Target, a nuclear transport factor 2 family protein from Actinomycetes: MDAMRLDEVGVREQLVGAALDYLDGWFDGDVDRMRRALHPSLAKRSPGPDGELDELSAAWLVGATAEGRGRSRDVPDRAIDVEVVDVHGDIAAVVVRSAVYREYLHLVRDQAGWRIINVLWAWT

Starting nanobody: DVQLQESGGGLVQAGGSLRLSCAASGSLLDLYSVGWWRQAPGKEREFVARIGDSGKIRLADSVKGRFTISIDSAENTLALQMNRLKPEDTAVYYCFAQGRRSYWGQGTQVTVSS

Folding the sequences together gives this model.
């Protein structure tokens, strides 16, 4: 084992897995992946074109994924990069970069694992 | 890329109504936000109305109760129904859509005479 501890590798893998479930689930229209990634209390926000914040819920995201809204926004090379910024106990911060979106995620861990509870995003 | 074409502008007396239409070359439902902005002579372009990703509608305070925004998904058109028009509504009205990029129509003139 190199400089990285086994428990740290496991947590990083779980956080990356949740971020990929979210973004690949979105693009693939994969409801099971999306549900797995999202905390039920998720809030997803972005500045709107009129300067007001738009806000979306976990339920909306799951429904939109099922309708293929993410598929309609997909591109041939997603170029997904996941950076775990910080982990502190049962909370974490992750940056997800792709060809389409820049997303700042907060995740929380409970008995069900790591799930996304906040998203702040913009177009790349 | 999305191209937007407005129609329905014209001259109307105060208190009257107009319906603006915007035809799009790509699906409006696949865009993050679609809406209308306007620009009066000598003023900056200002927000009028939008429909966001969730279908949530936002209207500028100055037009609430008078204007209605909608999408006809079968015709792939965005509409702005403008009732009880006032001279201060006189402007060029622009169809606007935002996905990964912002798209603007050419604008249609609305003139409200007193």
């Amino acid at each position: 084992m190199d400089a990285m501890r086994l428990d740290e590798v496991g947590v990083r893998e779980q956080l990356v897995g949740a971020a990929l479930d979210y973004l690949d689930g979105w693009f693939d229209g994969d409801v099971d992946r999306m549900r797995r990634a999202l905390h039920p209390s998720l809030a997803k926000r972005s500045p709107g074109p009129d300067g007001e914040l738009d806000e979306l819920s976990a339920a909306w995201l799951v429904g939109a994924t099922a309708e293929g809204r993410g598929r309609s926004r997909d591109v041939p090379d997603r170029a997904i990069d996941v950076e775990v910024v910080d982990v502190h106990g049962d909370i974490a911060a992750v940056v997800v970069r792709s060809a389409v979106y820049r997303e700042y995620l907060h995740l929380v861990r409970d008995q069900a694992g790591w799930r996304i509870i906040n998203v702040l995003w913009a177009w790349t | 890329d999305v191209q937007l074409q407005e129609s329905g502008g014209g001259l109307v007396q105060a208190g009257g109504s107009l319906r603006l239409s915007c035809a799009a070359s790509g699906s409006l439902l696949d865009l993050y936000s679609v809406g209308w902005w306007r620009q009066a002579p000598g003023k900056e372009r200002e927000f009028v109305a939008r429909i966001g990703d969730s279908g949530k509608i936002r209207l500028a305070d100055s037009v609430k109760g008078r204007f209605t925004i909608s999408i006809d998904s079968a015709e792939n058109t965005l509409a702005l129904q403008m009732n009880r028009l006032k001279p201060e509504d006189t402007a060029v009205y622009y169809c606007f859509a935002q996905g990964r990029r912002s798209y603007w129509g050419q604008g249609t003139q609305v003139t409200v005479s007193s």

The target site includes a stretch of strand and loop from S46 to L56, helix residues W60, R69 and R73, and a patch around A99, V100, W121 and W123. Numbering runs sequentially along each chain, and every replacement is in the nanobody. All structures and binding effects here are computed, not measured.

## Mutant 1

F96 in CDR3 rests against target P49. What does F96→Y do?

Prediction: Computed binding is about the same. Tyrosine keeps the proline contact, and its hydroxyl seems to add little. F96 stays.

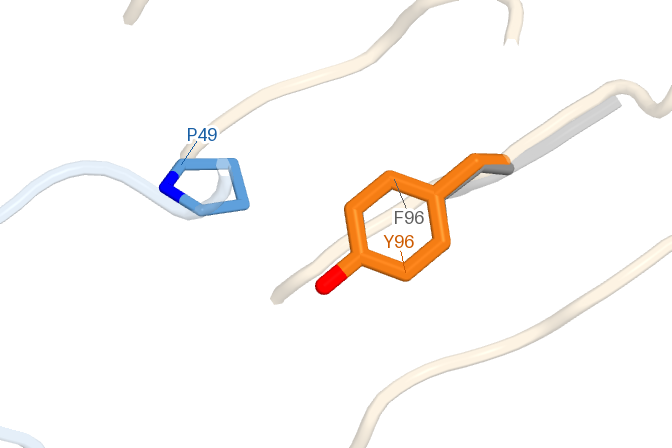
F96→Y beside target P49, with the old side chain gray, the new one orange and the target's residues blue. Here and below, any dashes link polar atoms that lie close in one sampled model; the text follows the consensus of the predictions, so the two can differ.

## Mutant 2

G52 in CDR2 has no steady contact with the target. How does G52→I fare?

Prediction: Predicted affinity increases. Isoleucine lies against target D54, probably filling space that glycine leaves empty. This becomes the best design so far.

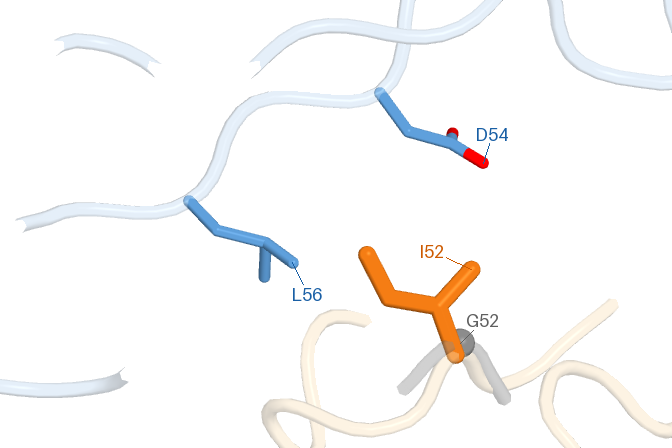
G52→I near target D54 and L56.

## Mutant 3

In CDR2, D53 forms salt bridges with target R69 and R73, and both D53 and S54 touch target W60. What follows from D53→A with S54→N?

Prediction: The pair is computed to be favorable and is carried forward. Both residues still touch W60, while N54 also meets target L56 and hydrogen-bonds to the target's E55 backbone. Nanobody D30 gains a backbone hydrogen bond with R73. These gains may outweigh the lost salt bridges, though neither replacement can be credited alone.

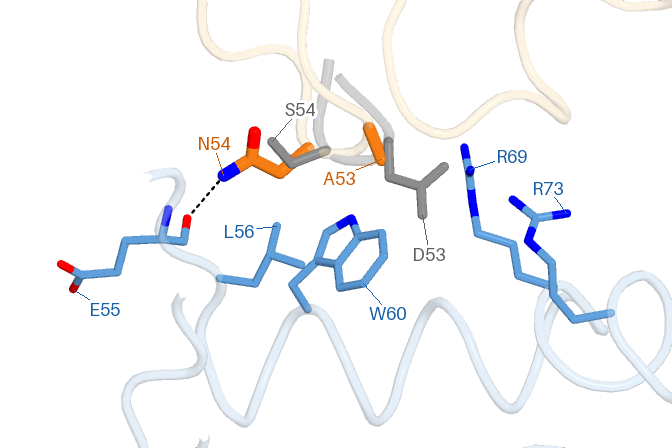
D53→A and S54→N among target E55, L56, W60, R69 and R73.

## Mutant 4

A53 touches target W60, R58 in CDR2 meets target D50 and E52, and F96 touches target P49. What about A53→Y, R58→N and F96→M together?

Prediction: Computed binding goes down, so none is kept. Y53 adds contact with L56 and N58 hydrogen-bonds to E52, but M96 leaves P49. Both R58 and nanobody R50 lose their salt bridges to D50, which may contribute.

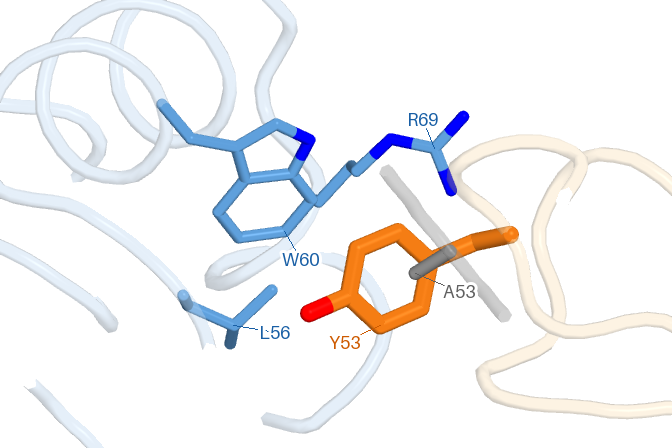
A53→Y near target L56, W60 and R69.

## Mutant 5

L29 in CDR1 makes a backbone hydrogen bond with target R69. In CDR3, Q98 grazes target P49 and W123, and G99 grazes W123. What do L29→S, Q98→E and G99→A do?

Prediction: Predicted binding is improved, and all three join the best design so far. S29 keeps the bond to R69, while E98 and the backbone of nanobody A99 hydrogen-bond to W123. A firmer hold on this tryptophan is a plausible reason, though the replacements are not separated here.

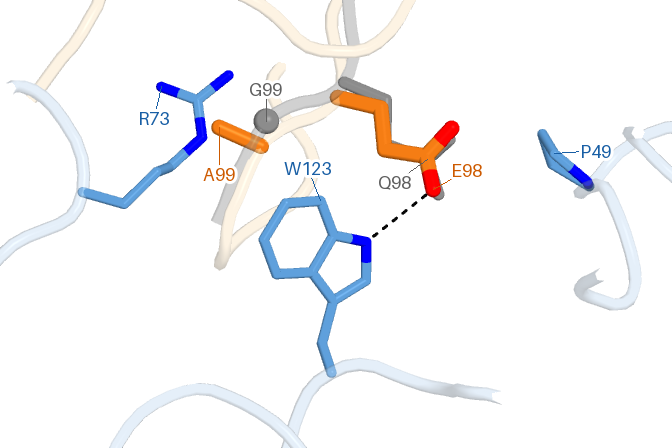
Q98→E and G99→A near target P49, R73 and W123.

## Mutant 6

R100 in CDR3 lies against target W123 and hydrogen-bonds to the backbone of target A99. Does R100→K matter?

Prediction: Predicted binding is essentially unchanged. Lysine, also long and positive, makes the same contacts. R100 stays.

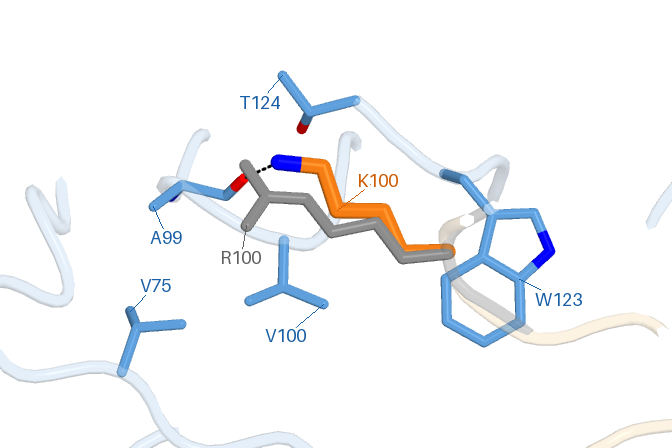
R100→K near target A99, V100 and W123.

## Mutant 7

Y32 in CDR1 sits against target D54, W121 and W123 and hydrogen-bonds to D54. What is the effect of Y32→S?

Prediction: Predicted affinity decreases. Serine only brushes the tryptophans, and nanobody E98 loses its bond to W123. The ring probably both fills this space and holds the hydroxyl within reach of D54. Y32 stays.

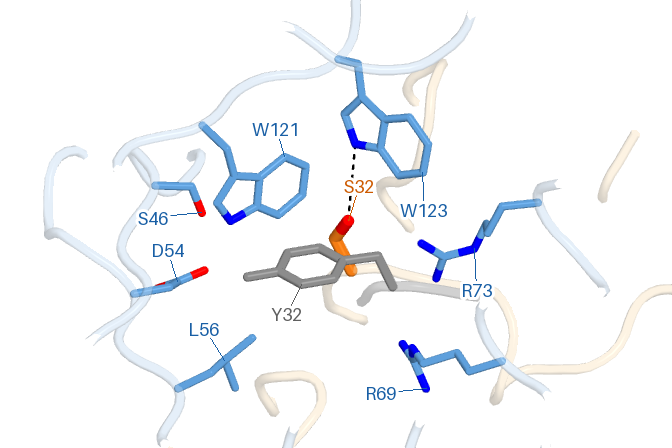
Y32→S among target D54, W121 and W123.

## Mutant 8

D30 in CDR1 makes a backbone hydrogen bond with target R73. What happens with D30→N?

Prediction: Computed binding holds about level. The bond survives, so the negative charge appears dispensable. D30 stays.

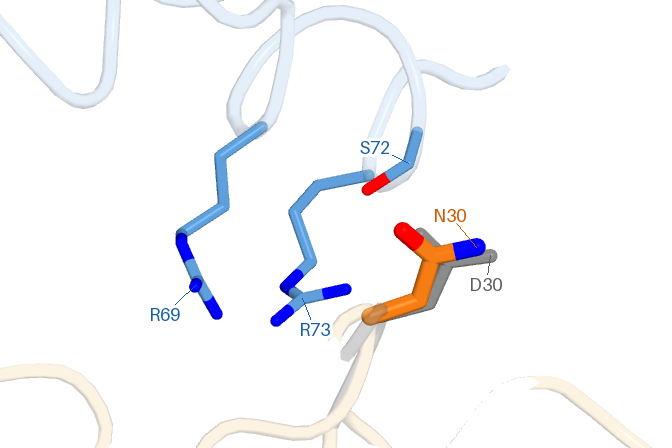
D30→N near target R69, S72 and R73.

## Mutant 9

R50 in CDR2 touches target P49 and forms salt bridges with target D50 and D54. Nanobody A99 and R100 both contact target W123. How do R50→Y, A99→F and R100→F fare?

Prediction: The set is computed to be unfavorable and is dropped. Y50 hydrogen-bonds to D54 and both phenylalanines reach target R73, but R50's salt bridges disappear, as do the hydrogen bonds from positions 98 to 100. The new contacts apparently do not make up for these polar ones.

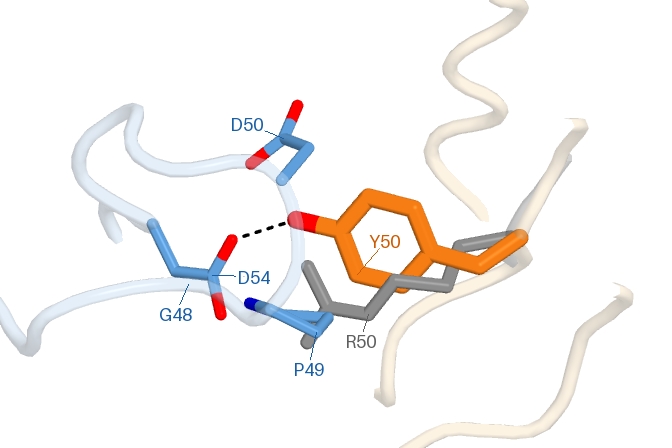
R50→Y near target P49, D50 and D54.

## Mutant 10

N54 touches target L56 and W60 and hydrogen-bonds to the target's E55 backbone. What does N54→D do?

Prediction: Predicted affinity is about the same. The similarly shaped aspartate keeps the packing, and nanobody K56 takes over bonding to E55, perhaps compensating. N54 stays.

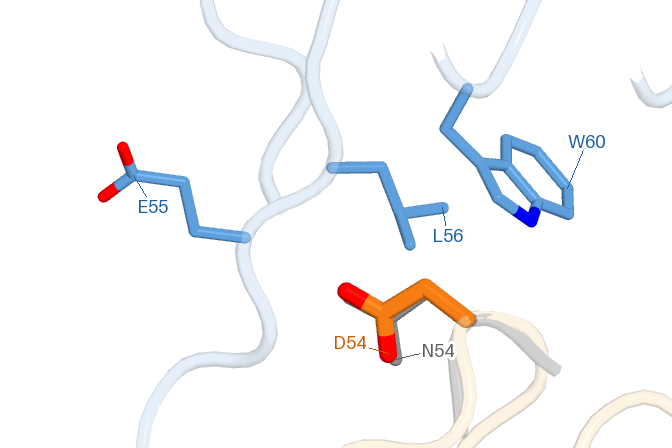
N54→D beside target E55, L56 and W60.

## Mutant 11

A53 rests its methyl group near target W60 and packs against it. What comes of A53→G?

Prediction: Computed binding goes down. Glycine makes only a glancing contact, and nanobody N54 loses its bond to target E55. Alanine probably supplies packing and steadies the loop, and it is retained.

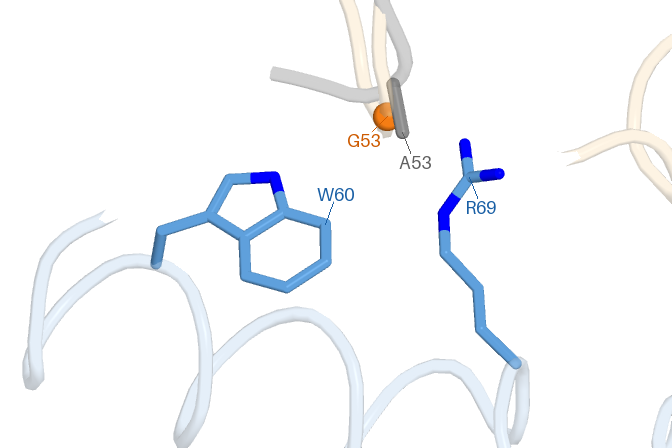
A53→G near target W60 and R69.

## Mutant 12

S29 makes a backbone hydrogen bond with target R69. How does S29→D compare?

Prediction: Predicted binding is effectively unchanged. Leucine, serine and aspartate all make this bond, which suggests the side chain matters little to it. S29 stays.

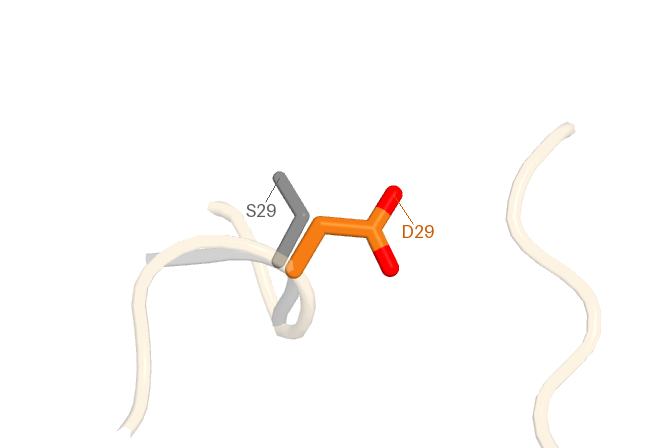
S29→D, with no target residue close enough to be drawn.

## Mutant 13

I52 lies against target D54. What is the result of I52→V?

Prediction: Computed binding shows no clear change. Valine still reaches D54, so either branched side chain seems sufficient. I52 stays.

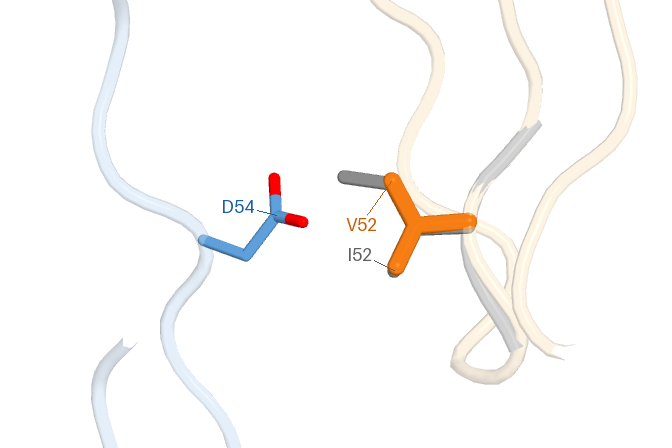
I52→V beside target D54.

## Mutant 14

N54 contacts target E55, L56 and W60, and F96 contacts target P49. What about N54→H with F96→M?

Prediction: Predicted binding is reduced, and neither is kept. M96 still touches P49, but H54 gives up asparagine's contacts and only skims target R69. That points to position 54, without isolating it.

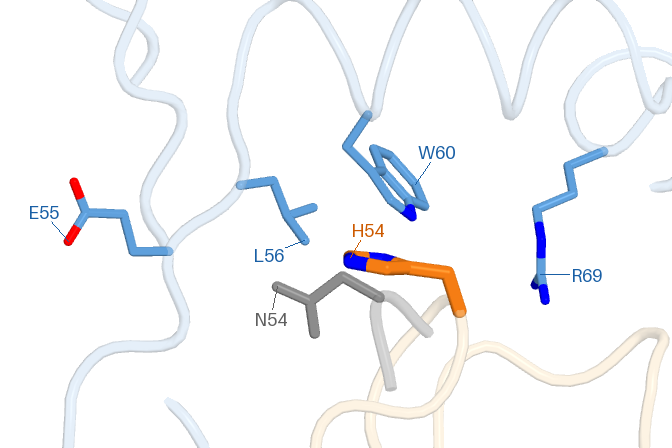
N54→H near target E55, L56, W60 and R69.

## Mutant 15

R50 pairs with target D50 and D54, and A53 touches target W60. How do R50→V and A53→W fare?

Prediction: Predicted affinity decreases sharply, and both are dropped. V50 cannot form salt bridges. W53 reaches target W26, L56, W60 and R69, but nanobody S29 and L31 lose their backbone bonds to R69. Lost charge pairing and crowding by the large ring could both contribute.

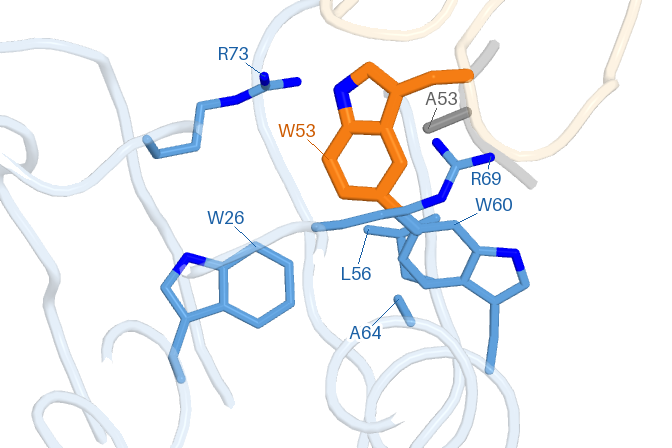
A53→W among target W26, L56, W60 and R69.

## Mutant 16

E98 hydrogen-bonds to target W123. What does E98→G do?

Prediction: The replacement is computed to be unfavorable. Glycine makes no lasting target contact, so the missing bond is a likely cause, perhaps along with a looser CDR3. E98 stays.

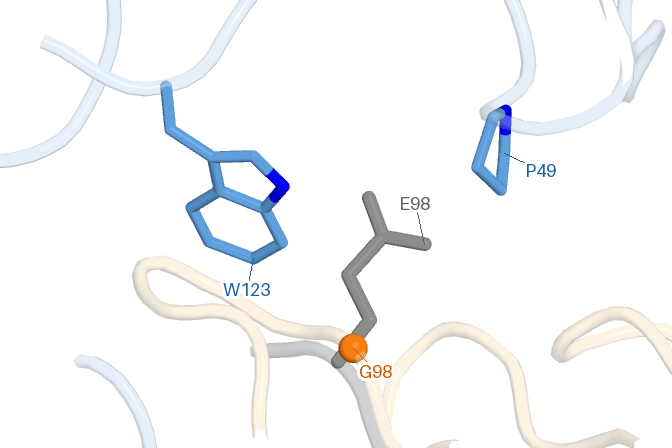
E98→G near target P49 and W123.

## Mutant 17

N54 contacts target E55, L56 and W60. In the current model, R58 touches target E52, bonds to the target's L53 backbone and forms a salt bridge with target D54. What follows from N54→M with R58→N?

Prediction: Computed binding goes down steeply, and neither is kept. M54 retains only W60, and N58 hardly reaches the target. Nanobody Y32 and F96 also lose packing on target D54 and P49, suggesting a wider loosening along this stretch.

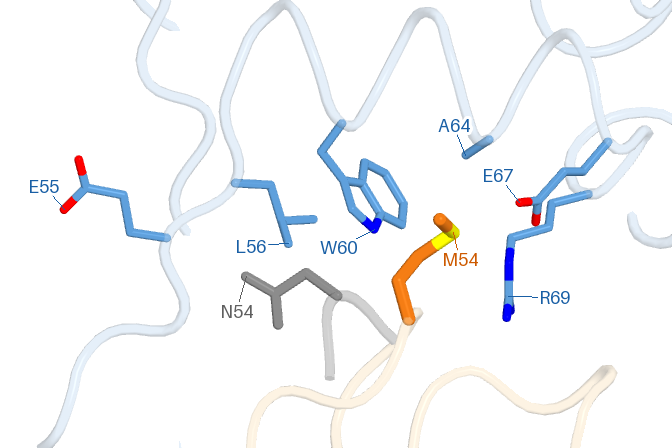
N54→M near target E55, L56 and W60.

## What the target wants

The best design overall is mutant 5, which carries L29→S, G52→I, D53→A, S54→N, Q98→E and G99→A. Its predicted binding is far better than the starting nanobody's, and its interface is modelled with confidence.

Final sequence: DVQLQESGGGLVQAGGSLRLSCAASGSLSDLYSVGWWRQAPGKEREFVARIIANGKIRLADSVKGRFTISIDSAENTLALQMNRLKPEDTAVYYCFAEARRSYWGQGTQVTVSS

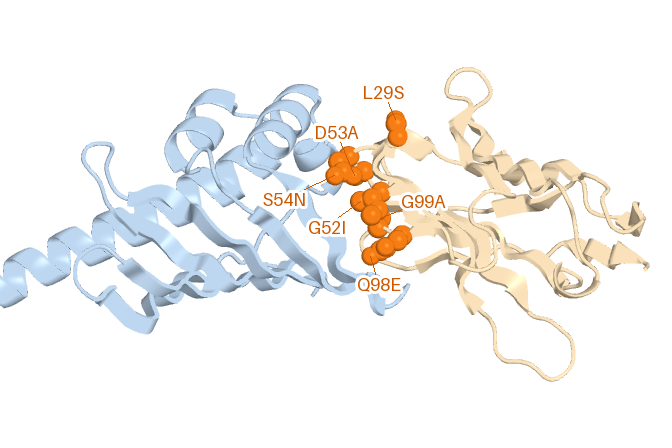
The final complex, with the target pale blue, the nanobody pale orange and the side chains that differ from the start as orange spheres.

The predictions favor a tyrosine at nanobody position 32, spanning target D54, W121 and W123, and a hydrogen-bond acceptor such as glutamate at 98 for W123. They also favor arginines at 50 and 58 facing the target's acidic D50, E52 and D54, although these are only ever replaced alongside other residues.

In CDR2, the preference is for isoleucine or valine at 52, alanine at 53 against target W60, and asparagine or aspartate at 54 against target L56 and W60. There is latitude elsewhere: phenylalanine or tyrosine at 96, arginine or lysine at 100, and several polar residues at 29 and 30, where backbone bonds hold target R69 and R73.

The predictions argue against serine at 32 and glycine at 52, 53 or 98. Large rings at 53, histidine or methionine at 54, methionine at 96 and phenylalanines at 99 and 100 appear only in combinations with reduced computed binding, so they warrant caution even where they add contacts.